# Designing a minibinder against a dinitrogenase cofactor biosynthesis domain

The target was a dinitrogenase iron-molybdenum cofactor biosynthesis domain-containing protein from Thermoproteota.

Target sequence: MIQMLIAVSTTKPGGLGARVSHVFETSPTITFIDSDTMSEVEVVEVKTGFFGSNAVQIVLERGANVLITGMLNPISYSYLAQGGVMVVPGATGLTAEEAVNRFVSGQQVQQVPMPQAPQMPPTMPYPPFMQQPQRTFPIPMMPPFDRERRREMLEYQKWMIEKQLEIMEKQKELLEKQLLRIKKLLEEMED

Starting binder sequence: EDIGEILERALEKAERKGSKELAIDAYALMYALANGVYPESEEEWEEVRRKGEEMYEEYRREAAQ

Every structure and binding outcome described here was computed, not measured.

## The binder's first two helices

The first design, p.Ala10Asp + p.Asp25Asn, was predicted to bind far less avidly than the running best, then the starting binder. Binder Ala10 had rested against target Leu185 and Met189, while binder Asp25 lay near the like-charged target Glu188. The variant could not be docked reliably. Placing a carboxylate against hydrophobic side chains may have outweighed any relief of repulsion, but the mutations were not tested separately.

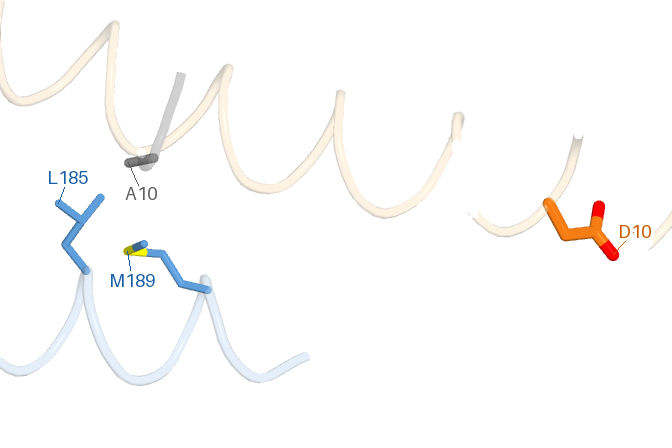
Binder p.Ala10Asp overlaid on the earlier pose near target Leu185 and Met189, with the old side chain gray, the new one orange and target residues blue. Each close-up shows one of several predicted models, with close polar atoms joined by dashes; the discussion ignores those that don't recur across predictions.

For the p.Glu8Leu variant, predicted affinity declined sharply. Binder Glu8 had touched target Thr11, Ser21, His22 and Pro28 and hydrogen-bonded to the His22 backbone. Leucine's side chain cannot form such a bond, which probably explains why no trustworthy complex emerged.

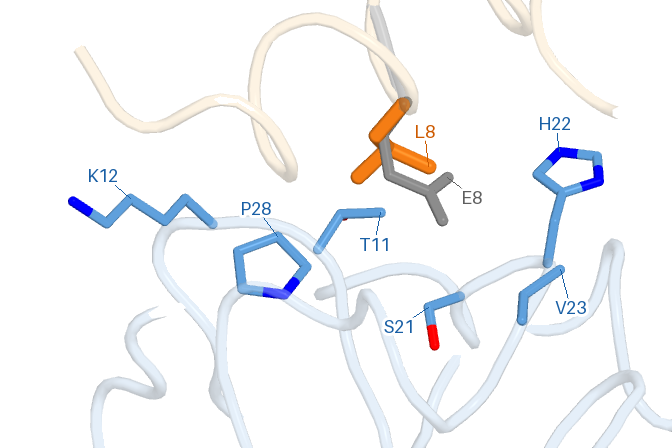
Binder p.Glu8Leu overlaid on the earlier pose near target Thr11, Ser21, His22 and Pro28.

Given p.Glu5Met + p.Ala34Phe, modelled binding dropped steeply. Binder Glu5 had formed a salt bridge with target Lys12, and binder Ala34 had sat against target Glu25, its backbone bonded to target Asn73. Losing the charge or crowding in a ring could each have left the placement uncertain.

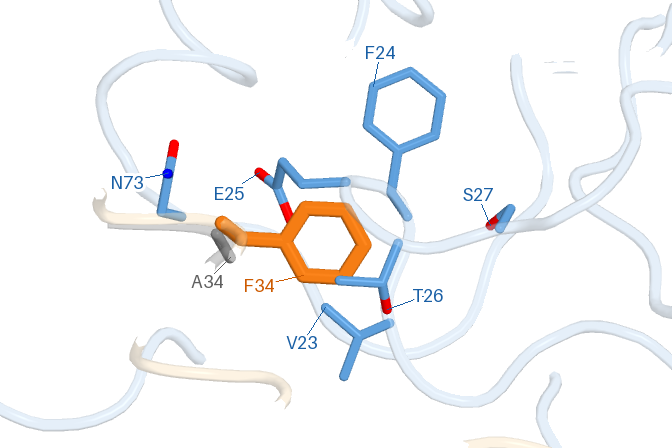
Binder p.Ala34Phe overlaid on the earlier pose near target Glu25, Thr26 and Asn73.

With p.Ala34Ser, predicted binding moved in neither direction. Serine kept both the contact with target Glu25 and the backbone bond to target Asn73, so the site apparently tolerated another small residue. The starting binder remained the running best.

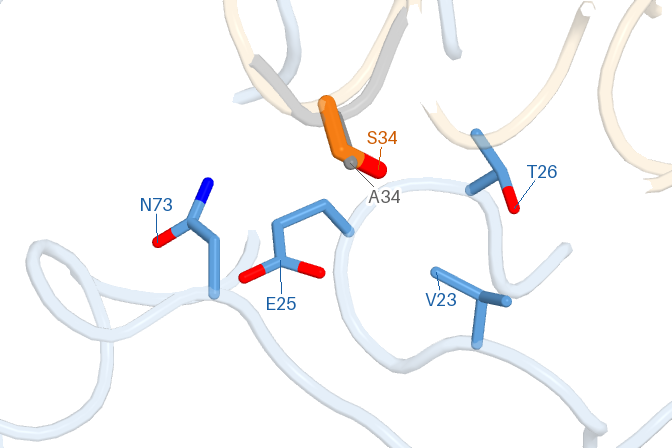
Binder p.Ala34Ser beside target Val23, Glu25, Thr26 and Asn73.

## Aromatic, aliphatic and charged contacts

The binder with p.Tyr27Leu + p.Tyr38Gln was expected to bind less avidly than the running best. Binder Tyr27 had hydrogen-bonded to target His22 and leaned on target Met71. Binder Tyr38, in a loop, had bonded to the backbone of target Phe50 and contacted Phe50 and Leu174. Tyrosine offers a broad ring and a hydroxyl together, and neither replacement supplied both. The resulting complex was too uncertain to apportion the loss.

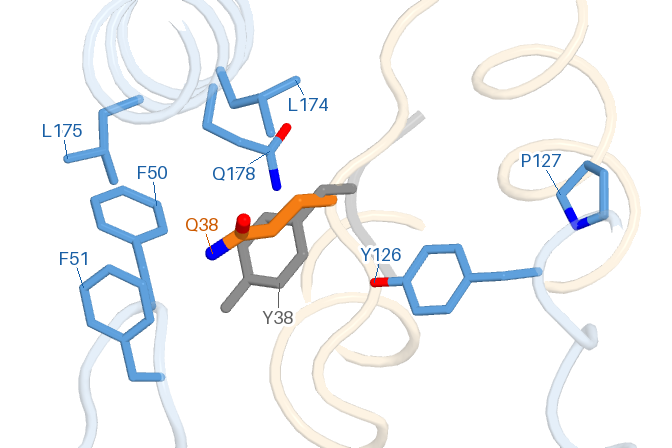
Binder p.Tyr38Gln near target Phe50, Phe51, Leu174 and Leu175.

For p.Ile3Ala, computed affinity declined. Binder Ile3 had spanned target Thr48, in a loop, and Ile182, in a helix, whereas alanine only grazed Ile182. Binder Leu33 also lost its contact with target Phe50. Despite new contacts elsewhere, a methyl group seemed too short to bridge the two surfaces.

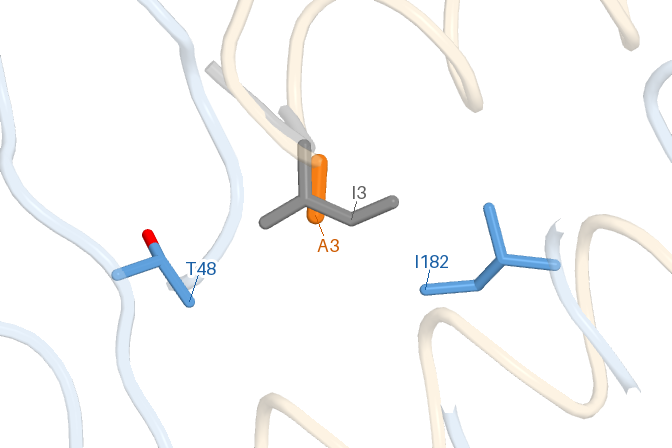
Binder p.Ile3Ala with target Thr48 and Ile182.

Predicted binding, given p.Leu22Asn, fell a long way. Binder Leu22, in the second helix, had nestled against target Leu185, Glu188 and Met189. The variant found no dependable position, plausibly because a polar amide suited this largely hydrophobic patch poorly.

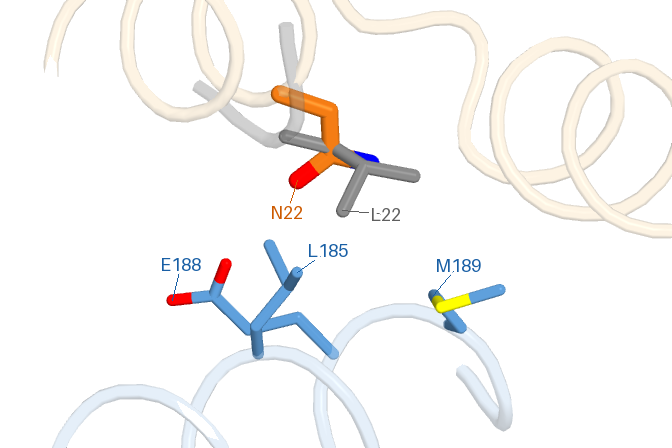
Binder p.Leu22Asn overlaid on the earlier pose near target Leu185, Glu188 and Met189.

With p.Leu7Ala + p.Arg9Trp, the direction of predicted binding was steeply downward. Binder Leu7 and Arg9 had only brushed target Leu185 and Met189, respectively, and the variant's placement was unresolved. Such faint contacts did not explain the loss.

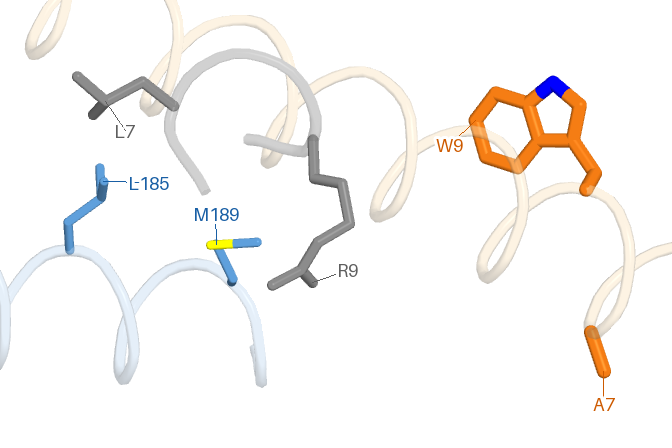
Binder p.Leu7Ala + p.Arg9Trp overlaid on the earlier pose near target Leu185 and Met189.

The design with p.Leu11Asp + p.Glu40Leu was expected to bind much less avidly than the running best. Binder Leu11 had lain against target His22. Binder Glu40, in the loop, had paired with target Lys170, touched target Leu174 and made a backbone hydrogen bond to target Lys177. No convincing complex formed, and either the lost hydrophobic contact or the lost salt bridge could have contributed.

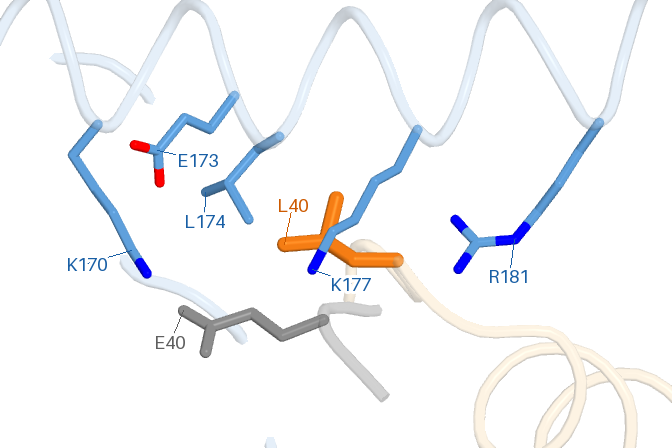
Binder p.Glu40Leu overlaid on the earlier pose near target Lys170, Leu174 and Lys177.

## Around target Val23, His22 and Met189

For p.Glu5Tyr + p.Met30Glu, modelled affinity declined severely. Tyrosine could not replace binder Glu5's salt bridge to target Lys12, and glutamate put a charge where binder Met30 had met the hydrophobic target Val23. Either might explain the lack of a reliable binding arrangement. Like the earlier Glu5 design, this one confounded two mutations.

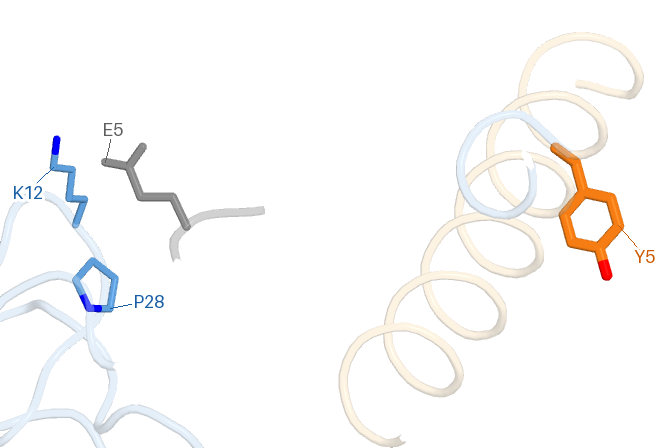
Binder p.Glu5Tyr overlaid on the earlier pose near target Lys12 and Pro28.

Given p.Met30Ala, predicted binding rose. Alanine still touched target Val23, while binder Ile3 traded target Thr48 for Phe50, and binder Ile6 and Leu7 gained contacts with target Leu186 and Thr26, respectively. A smaller side chain that stayed nonpolar may have let the binder settle more closely. This design became the running best.

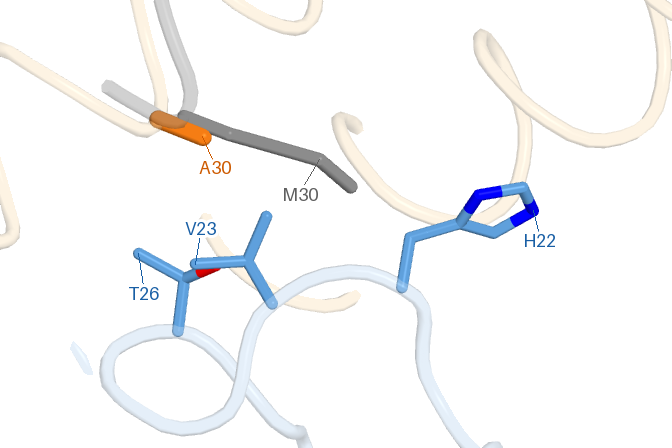
Binder p.Met30Ala beside target His22, Val23 and Thr26.

With p.Glu12Asp added, predicted binding showed no clear shift. Binder Glu12 had skimmed target Thr11, Arg19 and His22, and aspartate formed a salt bridge with Arg19. Exposed ion pairs often gain little because water competes for both charges, which may have applied here. The mutation was not kept.

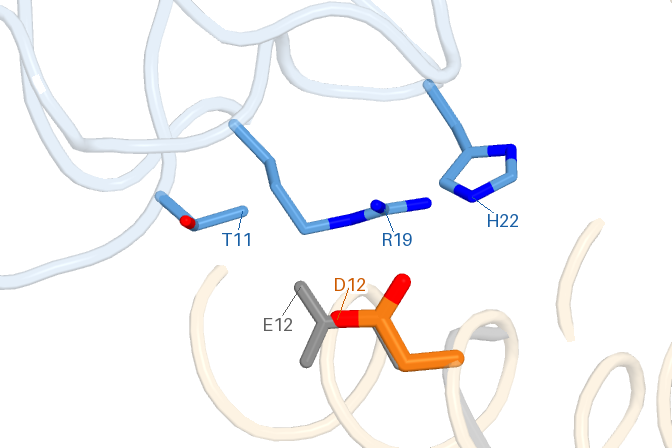
Binder p.Glu12Asp with target Thr11, Arg19 and His22.

The binder with p.Lys13Leu was predicted to bind far more avidly than the running best. Binder Lys13 had touched target Met189 and hydrogen-bonded to its backbone, whereas leucine lay against target Leu186, Met189 and Glu190. The binder shifted, bringing its Ile3 and Ile6 onto target Leu179. Hydrophobic coverage of this helix was apparently worth more than the hydrogen bond. The mutation joined p.Met30Ala in the running best.

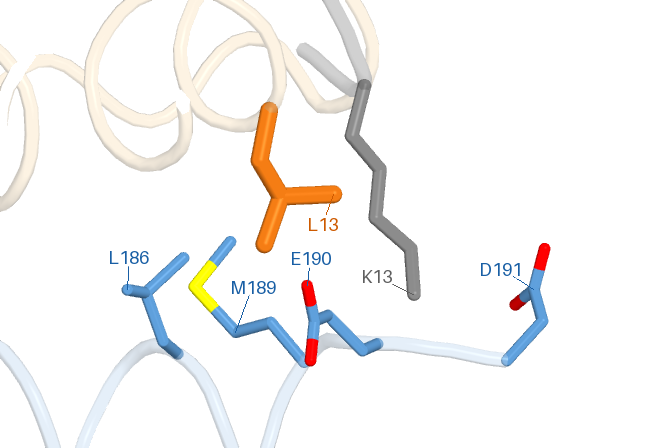
Binder p.Lys13Leu beside target Leu186, Met189 and Glu190.

## The target's proline-rich stretch and loops

For p.Tyr31Met + p.Glu40Ser, computed affinity declined greatly. Binder Tyr31 had contacted target Met120, Pro121 and Thr123 and bonded to the backbone of target Pro122, but methionine held no consistent contact. Binder position 40 touched the target only lightly before and after. The hydrogen bond from binder Asn35 to target Asn73 also disappeared. Losing the tyrosine seemed the likelier cause, though it was not isolated.

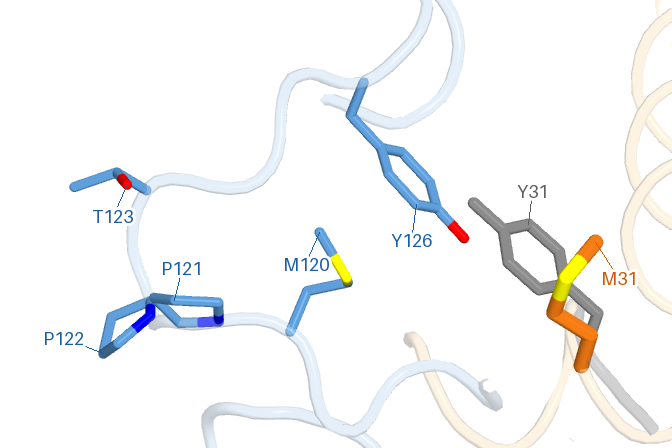
Binder p.Tyr31Met near target Met120, Pro121, Pro122 and Thr123.

Modelled binding, given p.Glu12Asp + p.Glu62Gln, rose. Binder Asp12 now hydrogen-bonded to target His22, which Glu12 had only skimmed. In the third helix, binder Glu62 had rested on target Pro118, while glutamine just reached target Gly90. The new bond or the removed charge may have helped, but p.Glu12Asp alone had made little difference in an earlier background, so credit remained uncertain. Both mutations entered the running best.

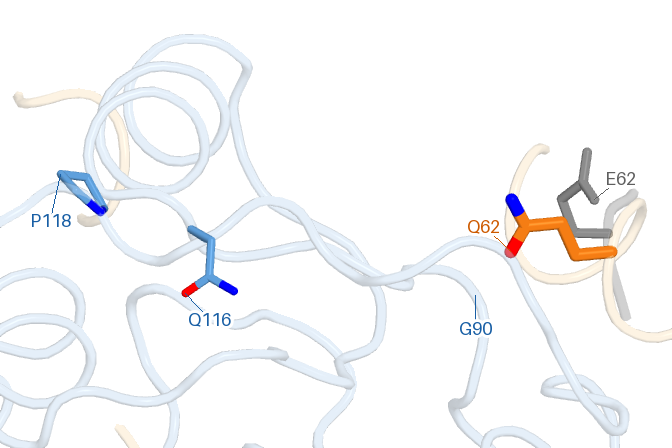
Binder p.Glu62Gln with target Gly90, Gln116 and Pro118.

With p.Gly4Glu, the direction of predicted binding was sharply downward. Binder Gly4 had lightly touched target Thr26, Pro28 and Thr48, and the variant could not be placed with confidence. Glycine lacks a side chain, so the gap probably had no room for a long, charged one. The running best stood.

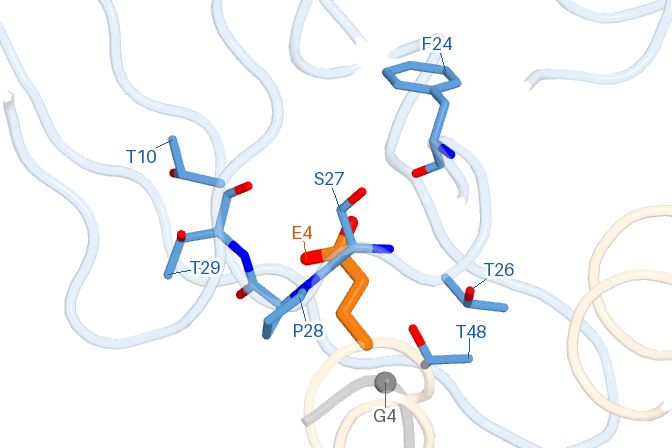
Binder p.Gly4Glu overlaid on the earlier pose near target Thr26, Pro28 and Thr48.

## The interface as a whole

The best design overall carried p.Glu12Asp + p.Lys13Leu + p.Met30Ala + p.Glu62Gln. It was predicted to bind far better than the starting binder, through a confidently modelled interface.

Final binder sequence: EDIGEILERALDLAERKGSKELAIDAYALAYALANGVYPESEEEWEEVRRKGEEMYEEYRRQAAQ

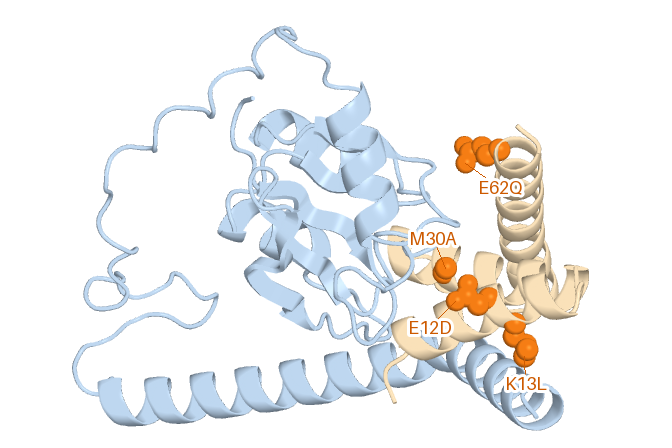
The final complex, with the target pale blue, the binder pale orange and side chains that differ from the start as orange spheres.

The predictions favored hydrophobic coverage of the target helix from Leu175 to Met189, notably by binder Ile3, Leu13 and Leu22. Against the target's loops they favored small binder residues: glycine at 4, alanine at 30, and alanine or serine at 34. They also favored binder Glu8, which bonded to the target backbone at His22 and Val23.

Evidence from paired mutations was weaker. It supported keeping binder Glu5 opposite target Lys12, nonpolar residues at binder positions 10 and 11, and tyrosines at 27, 31 and 38, and adopting Asp12 with Gln62. The predictions argued against shortening binder Ile3, replacing binder Glu8 with leucine, crowding binder position 4, or setting polar groups against the target's hydrophobic patches.